Side-chain requirements of a nanobody at a helical protein surface

A helical surface poses a mixed chemical problem. Its backbone hydrogen bonds are largely satisfied within the helices, so a binder must mainly recognise side chains, covering the nonpolar ones without stranding the polar ones away from water. The site studied here, on a nucleotidyltransferase substrate binding protein like protein, placed alanine, valine, leucine and tyrosine among glutamines and charged residues. All structures, and every judgement that a mutation strengthened, weakened or preserved binding, came from computation rather than measurement.

Target sequence: MSEDIRWLQRFDHFKKAYAQLQEALQLMSERELSNIEKQGSIQAFEFTYELAWNVLRDYLIWQGIESVSGSRDAIRESFKRELISDGHAWLAMLQDRNRTVHTYNEATANQIIEHLRTQYAQLFAEFVVTFQAKADEELAGF

Starting nanobody: QVQLVESGGGLVQAGGSLRLSCAASGSISNLLLIGWYRQAPGKQRELVAAIDSVGTAAYADSVKGRFTLSRDNAKNTVYLQMNSLKPEDTAVYYCNVLGLNDYWGQGTQVTVSS

Predicted structure:
Amino acid sequence: MSEDIRWLQRFDHFKKAYAQLQEALQLMSERELSNIEKQGSIQAFEFTYELAWNVLRDYLIWQGIESVSGSRDAIRESFKRELISDGHAWLAMLQDRNRTVHTYNEATANQIIEHLRTQYAQLFAEFVVTFQAKADEELAGF
Amino acid sequence: QVQLVESGGGLVQAGGSLRLSCAASGSISNLLLIGWYRQAPGKQRELVAAIDSVGTAAYADSVKGRFTLSRDNAKNTVYLQMNSLKPEDTAVYYCNVLGLNDYWGQGTQVTVSS
């Protein structure tokens, strides 16, 4: 059954993570976030991004592309194959994800939250349209 | 469990415009990715646009620059503004929650004559 296809399972998990990130985005549009909410928003971004690049990697592997080893490779190959339209912006997400790994810093969190609101939310919306269309196409064969 | 009802379809000449509405039975301000799909006769249903909880929208290449999504949370409604319509846009249009809802409404017919 199609539910055994790894990138489809990963994409389902991505959609759940993205829904949680959308809670944070909506809250940001209504009021200033508390420090706990900022930390949660960063975590939601991290998780959503991690699942997104793994969907890219799993999809590429499923298409027969063997040597995808990490998020940078997945992003570059995806841009080459027009699975994503803005490889530079996706690499900026990678950079911001890396900034959250070592030490929580409120100034860094504020910058990432601003990038999320002004740039990254659009990338995830485009990603959803692209991969939902691919998921629908795969499932329609049943 | 959100129920969605499509309206606003009709017959229009090429180059014309239509505005479709997707009315929800409950609040759409929470968590939901609302998508517009279309299905032409003999073809599979395809996603053409999606909008997130804060109004961020994305579009399939075939409709970029011509279609615009918006949402009105006070009215629990998502709108699809379709401009510069082409005969290939002829289809039944549906809205749904991406990946979370198996229910499909009756849709709304859009017919674009040359």
């Amino acid at each position: 059954m199609s539910e055994d296809i790894r990138w489809l399972q990963r994409f389902d998990h991505f959609k759940k993570a993205y829904a949680q990130l959308q809670e944070a985005l909506q809250l940001m549009s209504e009021r200033e976030l508390s420090n706990i909410e900022k930390q949660g928003s960063i975590q939601a971004f991290e998780f959503t991004y991690e699942l997104a690049w793994n969907v890219l990697r799993d999809y590429l592997i499923w298409q027969g592309i063997e040597s995808v080893s990490g998020s940078r490779d997945a992003i570059r190959e995806s841009f080459k194959r027009e699975l994503i339209s803005d490889g530079h912006a996706w690499l900026a997400m990678l950079q911001d994800r890396n900034r959250t790994v070592h030490t929580y810093n409120e100034a860094t969190a504020n910058q990432i939250i601003e990038h999320l609101r002004t740039q990254y939310a659009q990338l995830f919306a485009e990603f959803v349209v692209t991969f939902q269309a691919k998921a629908d196409e795969e499932l329609a064969g049943f | 469990q959100v129920q969605l009802v499509e309206s606003g379809g009709g017959l229009v000449q090429a180059g014309g415009s239509l505005r479709l509405s997707c009315a929800a039975s409950g609040s759409i301000s929470n968590l939901l990715l609302i998508g517009w799909y279309r299905q032409a006769p003999g073809k599979q249903r395809e996603l053409v646009a999606a909008i997130d909880s804060v109004g961020t929208a994305a579009y399939a290449d075939s409709v970029k620059g011509r279609f615009t999504l918006s949402r009105d949370n006070a009215k629990n409604t998502v709108y699809l503004q379709m401009n510069s319509l082409k005969p290939e846009d002829t289809a039944v249009y549906y809205c749904n929650v991406l990946g979370l809802n198996d229910y499909w409404g009756q849709g709304t017919q859009v017919t674009v004559s040359s």

Residues were numbered sequentially along each chain, without an antibody numbering scheme. In the starting model, the nanobody's CDR1 and CDR2 loops and part of its framework met two helical stretches of the target, around Gln22 and Ala125. Each mutant was made from, and compared with, the best design so far, termed the baseline.

1. Nanobody Ser29 was mutated to Thr and Leu33 to Met, both in CDR1. The Ser29 backbone had hydrogen-bonded to target Gln26, while Leu33 lay against target Tyr18 and Val128. The computed verdict was beneficial, and the mutant became the baseline. Met33 kept both partners and added target Ala125, whereas Thr29 held no stable contact and framework Gln44 left target Ala140. The longer nonpolar side chain may have bridged the helices better, although its contribution was not isolated.

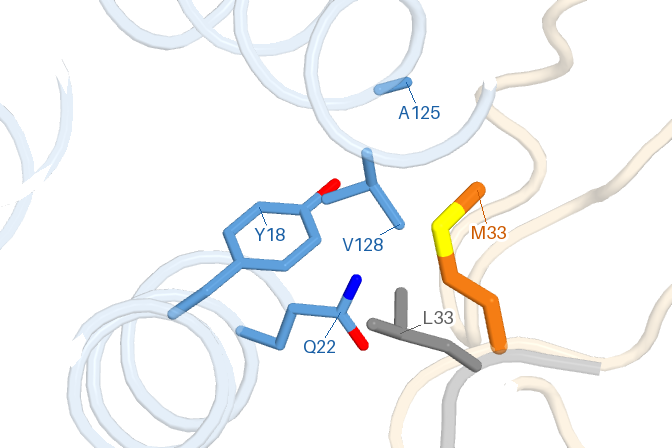
Leu33 to Met, with the old side chain gray, the new one orange, and target Tyr18, Gln22, Ala125 and Val128 blue. Dashes in these pictures mark polar contacts in a single prediction; only those that persist from model to model count as bonds in the text.

2. In CDR2, Asp52 was changed to Glu and Ser53 to Asn. Asp52 had rested against target Gln22, and Ser53 had grazed Gln22 and Gln26. With these mutations in place, predicted binding fell. Glu52 only brushed target Tyr18, Gln22 and Ala121, although Asn53 hydrogen-bonded to the Gln22 backbone and nanobody Leu32 settled against that residue. The loop may have accommodated the larger side chains poorly.

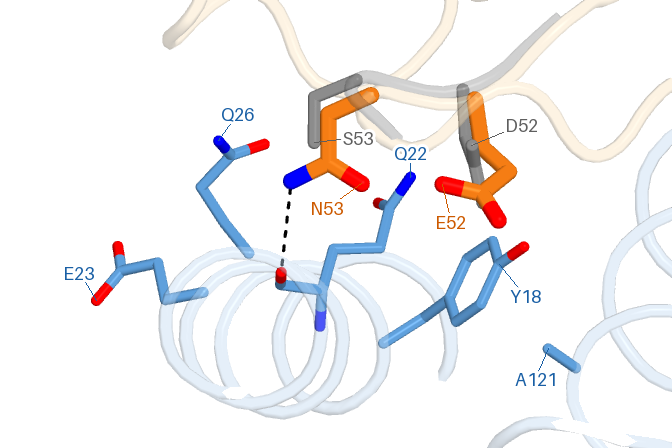
Asp52 to Glu and Ser53 to Asn, with target Tyr18, Gln22, Gln26 and Ala121.

3. Asn30, a CDR1 residue without a persistent target contact, was mutated to Gly. On the matter of this mutation, modelled binding was essentially unaffected, and the baseline kept Asn30. Glycine found no partner either, suggesting that the position contributed little to the interface.

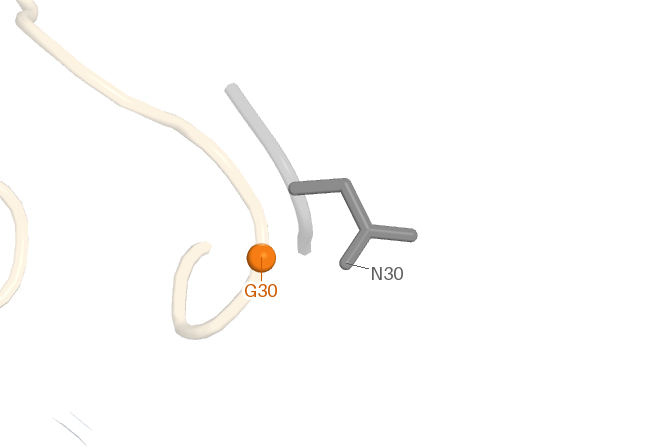
Asn30 to Gly, with the old binder laid onto the new pose and no target residue near enough to draw.

4. Leu31 in CDR1, which had lightly touched target Gln22, was mutated to Phe. As far as predicted binding went, the mutation was beneficial, and it entered the baseline. Phe31 itself still only grazed Gln22, but nanobody Asp52 gained a hydrogen bond to target Tyr18, Thr56 met target Ala125, and Met33 lost its contact with Tyr18. The ring probably acted indirectly, by altering how the loops sat.

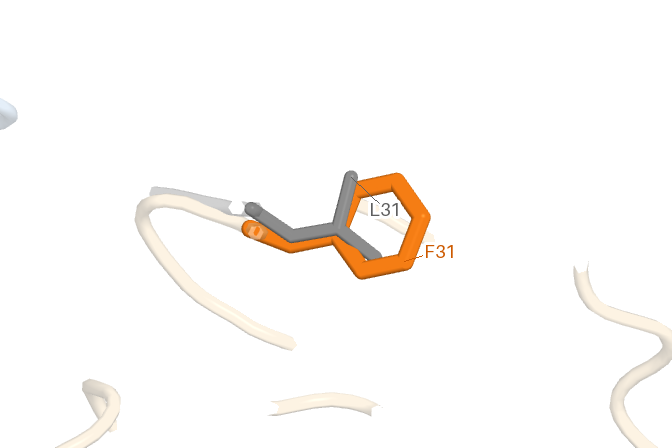
Leu31 to Phe, with no target residue near enough to draw.

5. Ala57 in CDR2 was changed to Trp and Asn101 in CDR3 to Val. The Ala57 backbone had hydrogen-bonded to target Gln122, and Asn101 had just reached target Asp136. The mutant was predicted to bind far worse. No reliable pose emerged from which to read contacts. Crowding by the indole was a plausible cause, but Val101 could not be excluded.

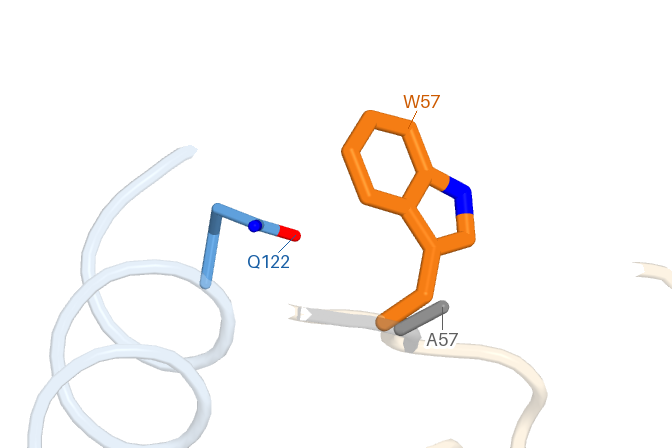
Ala57 to Trp, with target Gln122.

6. Leu32 in CDR1 was mutated to Ile and Gly99 in CDR3 to Gln. Leu32 had covered target Lys15, Tyr18 and Ala19 and bonded to Gln22 through its backbone, while Gly99 had skimmed target Gln132. The computed verdict was detrimental. Ile32 retained only Ala19, and Gln99 reached Lys15. Nanobody Met33 and Gln44 regained their lost partners, but Thr56 left target Ala125. A polar glutamine may have compensated poorly for the lost nonpolar cover.

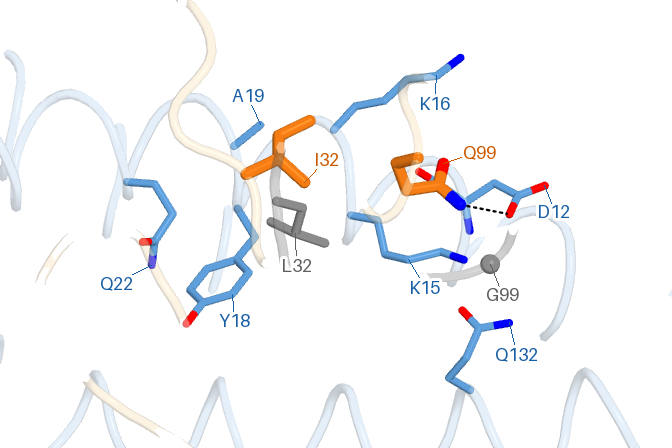
Leu32 to Ile and Gly99 to Gln, with target Lys15, Tyr18, Ala19, Gln22 and Gln132.

7. Leu32, on that same patch, was changed to Asn, and Val54, a CDR2 residue lying against target Leu25 and Gln26, to Ile. With both in place, expected binding fell. Ile54 preserved the valine's contacts, but Asn32 held none, and nanobody Thr56 again left target Ala125. Exchanging a hydrocarbon side chain for an amide at position 32 seemed the likelier cause.

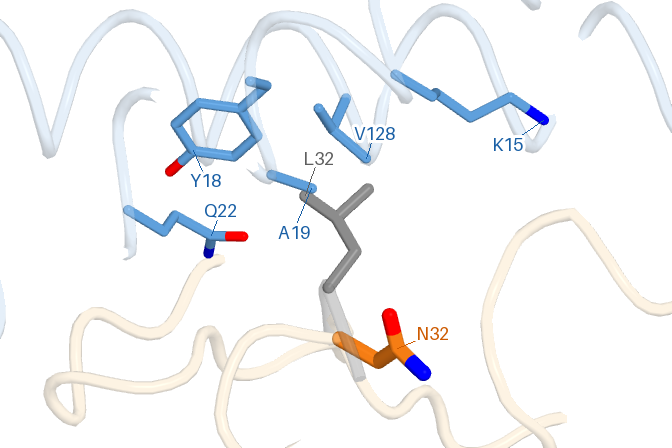
Leu32 to Asn, with target Lys15, Tyr18, Ala19 and Gln22.

8. Ala57, whose backbone bonded to target Gln122, was mutated to Leu alone. Predicted binding suffered greatly, and the nanobody could not be placed with confidence. This isolated position 57 as sensitive, probably because a larger side chain disturbed the CDR2 conformation that presented its backbone to the target.

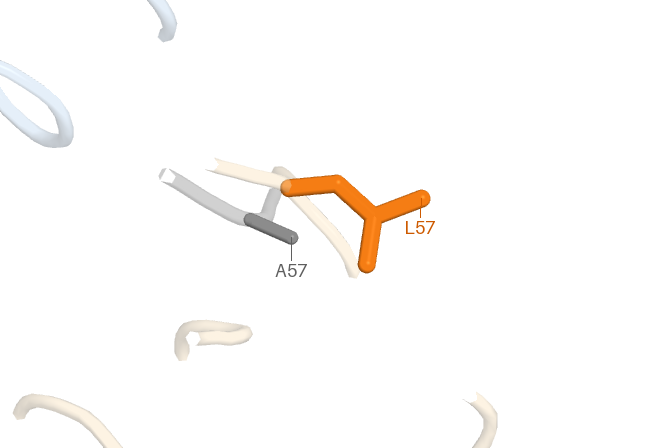
Ala57 to Leu, with no target residue within drawing range.

9. Phe31 was changed to Val and Leu32 to Ile. The former had grazed target Gln22, and the latter had engaged Lys15, Tyr18, Ala19 and Gln22. As far as modelled binding went, the pair was neutral, and it was not adopted. Both new residues reproduced the old contacts, and nanobody Met33 regained target Tyr18. Isoleucine could therefore serve at position 32, at least beside Val31, which cast suspicion on Gln99 in mutant 6.

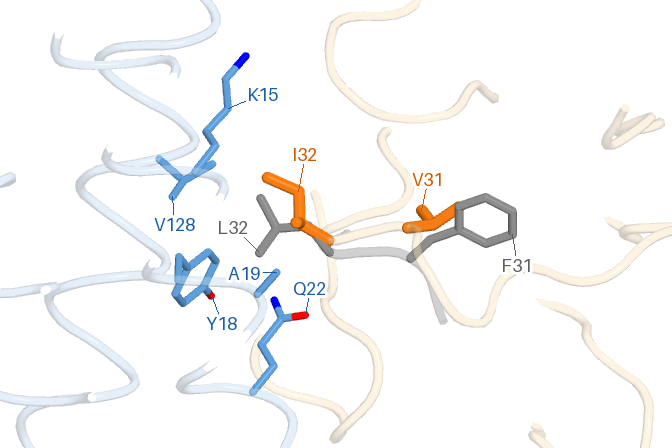
Phe31 to Val and Leu32 to Ile, with target Lys15, Tyr18, Ala19 and Gln22.

10. Leu32, still covering target Lys15, Tyr18 and Ala19, was mutated to Met. The mutant was expected to bind about equally, and the baseline stood. Met32 merely brushed target Gln22, while nanobody Phe31 gained target Glu23 and Thr56 lost target Ala125. The contacts did not readily explain why so much could be given up at no apparent cost.

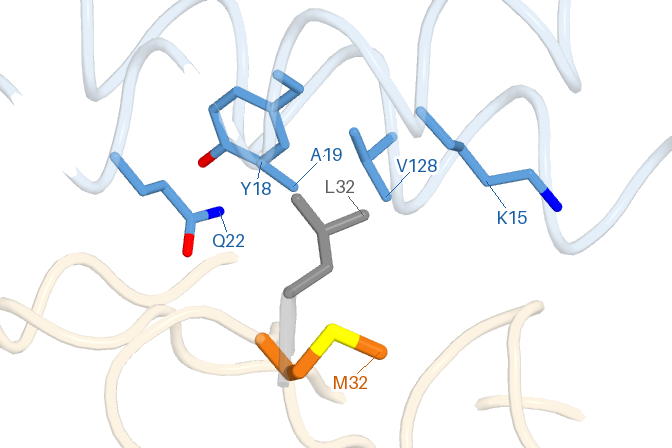
Leu32 to Met, with target Lys15, Tyr18, Ala19 and Gln22.

11. In CDR2, Ala50 was changed to Met and Asp52 to Asn. Ala50 had just reached target Val129, while Asp52 had hydrogen-bonded to target Tyr18 and leaned against Gln22. The computed verdict was strongly detrimental, and no dependable pose was found. Methionine may have overfilled a narrow space, or the loss of the carboxylate may have weakened the bond to the tyrosine.

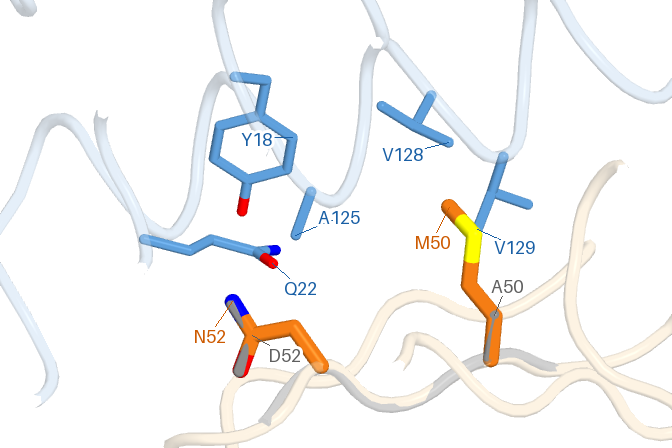
Ala50 to Met and Asp52 to Asn, laid onto the earlier pose, with target Tyr18, Gln22 and Val129.

12. Leu32 was mutated to Val and Ala58 to Asp. Leu32 had occupied the patch around target Tyr18, and Ala58, in CDR2, had nestled among target Ala125, Glu126 and Val129. With these in place, predicted binding fell steeply, leaving no trustworthy model of the complex. A carboxylate pressed against nonpolar residues and a glutamate would probably incur both desolvation and repulsion, although Val32 may have contributed.

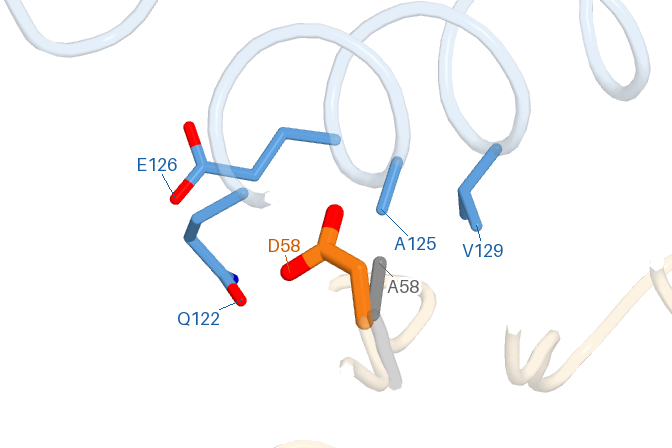
Ala58 to Asp, with target Gln122, Ala125, Glu126 and Val129.

13. Met33 was changed to Val and Gly99 to Leu. Met33 had contacted target Ala125 and Val128, whereas Gly99 had only skimmed target Gln132. On the matter of this pair, modelled binding improved, and both joined the baseline. The pose shifted: Val33 met target Tyr18 and Gln22, and Leu99 covered target Lys15, Tyr18 and Ala19. Nanobody Leu32 gave up Lys15, Tyr18 and its bond to Gln22, while Ser53 gained a backbone bond to Gln22 and framework Tyr37 hydrogen-bonded to target Asp136. The smaller valine and new leucine may have cooperated in reseating the nanobody; neither was tested alone.

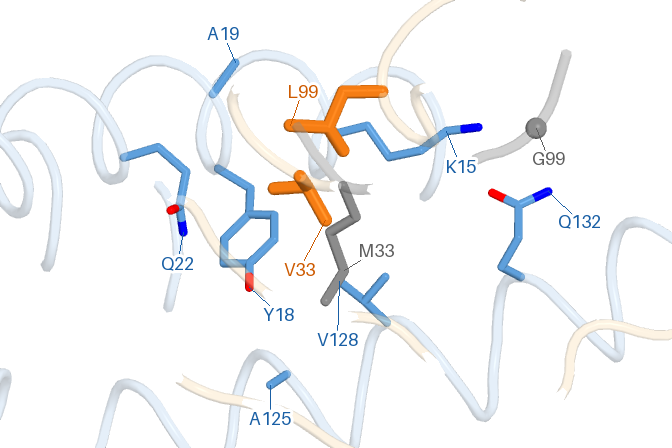
Met33 to Val and Gly99 to Leu, with target Lys15, Tyr18, Ala19, Gln22, Ala125 and Val128.

14. Ser53 was mutated to Gly and Val54 to Phe. Ser53 had hydrogen-bonded to both the backbone and side chain of target Gln22, and Val54 had adjoined target Leu25 and Gln26. As far as predicted binding went, the pair was severely detrimental. Neither new residue held a contact, and nanobody Tyr37 and Thr56 lost target Asp136 and Ala121, respectively. Removing the hydroxyl, adding the ring, or both probably dislodged the loop.

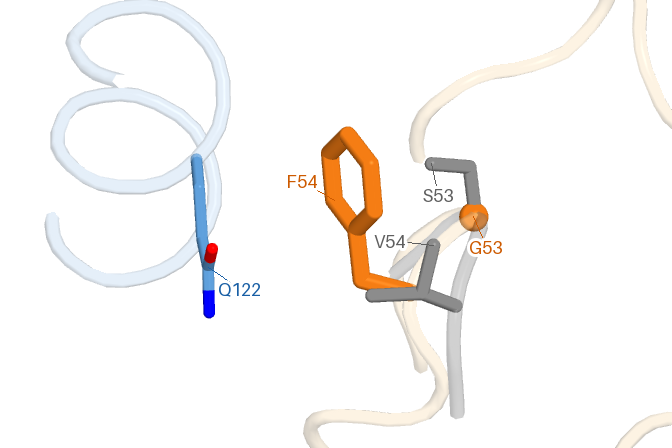
Ser53 to Gly and Val54 to Phe, with target Gln122 and the old binder laid onto the new pose.

15. Ala57, bonded through its backbone to target Gln122, was changed to Asp, and Leu98, a CDR3 residue against target Val128 and Gln132, to Ile. The mutant was expected to bind much worse. Asp57 kept the bond, but Ile98 retained only Val128. Nanobody Tyr37 parted from target Asp136, and Ser53 lay less closely against target Gln22. Given mutant 8, enlargement at position 57 was a likely cause, though the altered branching at 98 may also have mattered.

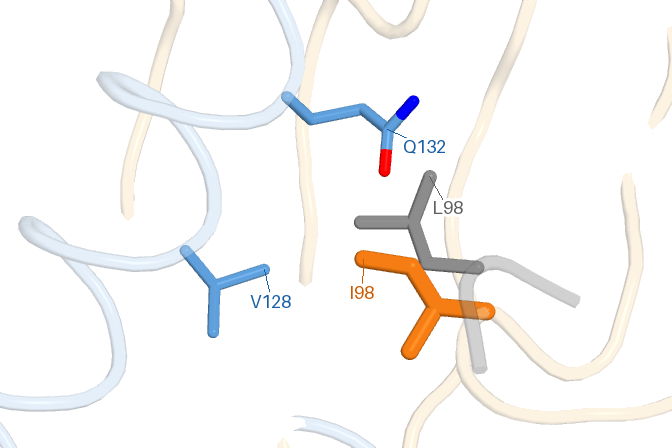
Leu98 to Ile, with target Val128 and Gln132.

16. In CDR2, Ser53 was mutated to Asn and Tyr59 to Leu. Ser53 had engaged target Gln22 and Gln26, while Tyr59 had grazed target Val129. The computed verdict was heavily detrimental. Asn53 lost Gln26 and the bond between side chains at Gln22, and Leu59 held no contact. Nanobody Asp52 gained a bond to Gln22, but Val33 left target Tyr18. Asparagine perhaps fitted less well than serine, as in mutant 2, although neither mutant isolated it.

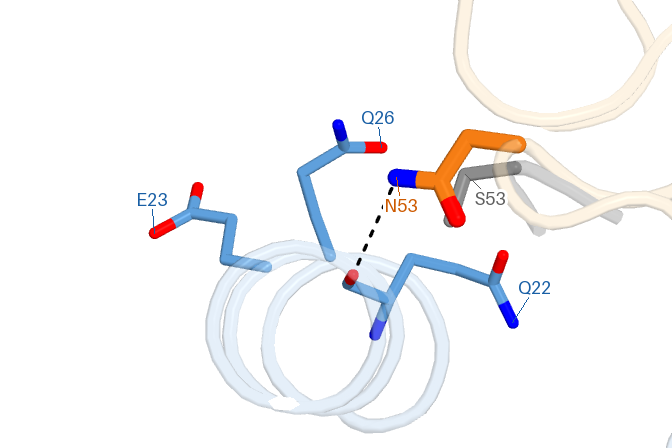
Ser53 to Asn, with target Gln22, Glu23 and Gln26.

17. Val33, seated against target Tyr18 and Gln22, was mutated to Arg. With arginine in place, predicted binding fell sharply, and no credible pose remained. A position that had accepted leucine, methionine and valine probably could not bury a long, charged side chain.

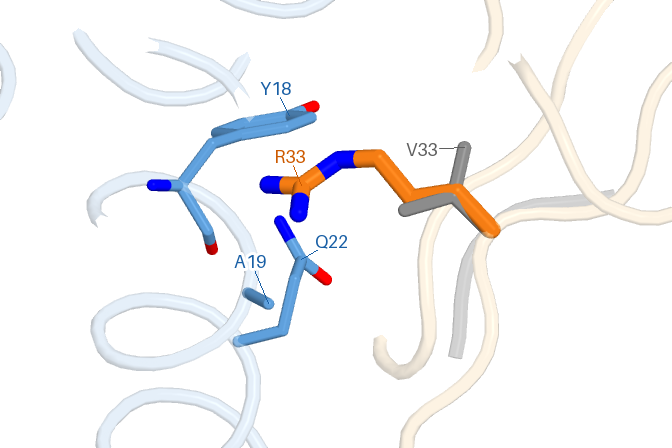
Val33 to Arg, laid onto the earlier pose, with target Tyr18, Ala19 and Gln22.

The best design was mutant 13, which carried Ser29 to Thr, Leu31 to Phe, Leu33 to Val and Gly99 to Leu. It was predicted to bind far better than the starting nanobody, and its interface was modelled with confidence.

Final sequence: QVQLVESGGGLVQAGGSLRLSCAASGSITNFLVIGWYRQAPGKQRELVAAIDSVGTAAYADSVKGRFTLSRDNAKNTVYLQMNSLKPEDTAVYYCNVLLLNDYWGQGTQVTVSS

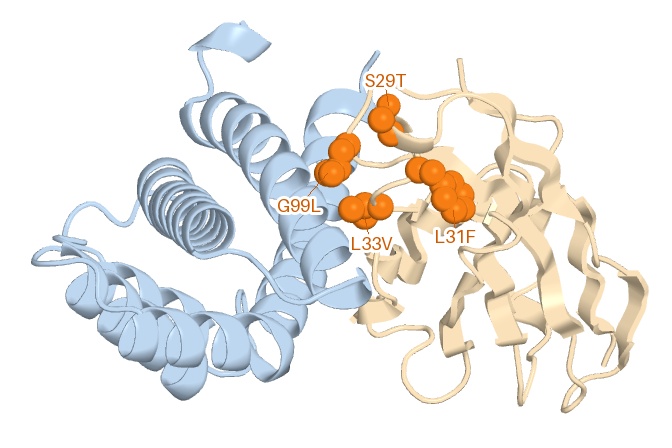
The whole final complex, with the target pale blue, the binder pale orange and side chains differing from the start as orange spheres.

The predictions favored a binder that laid nonpolar side chains over both helical stretches. Its Leu32, Val33 and Leu99 together covered target Lys15, Tyr18, Ala19 and Gln22, while Val54 met target Leu25 and Gln26, and Leu47 and Leu98 spanned target Val128, Val129 and Gln132. Phe31 appeared to help indirectly. Hydrogen bonds ran from binder Ser53, Tyr37 and the Ala57 backbone to target Gln22, Asp136 and Gln122, respectively.

In CDR2 the predictions favored compact residues: short polar ones at 52 and 53, and alanine at 50, 57 and 58. The clearest things to avoid, each shown by a single mutation, were bulk at binder position 57 and arginine at 33. Paired mutations argued more tentatively against amides at 32 and 99, an aromatic ring at 54, and an acid at 58 facing target Glu126.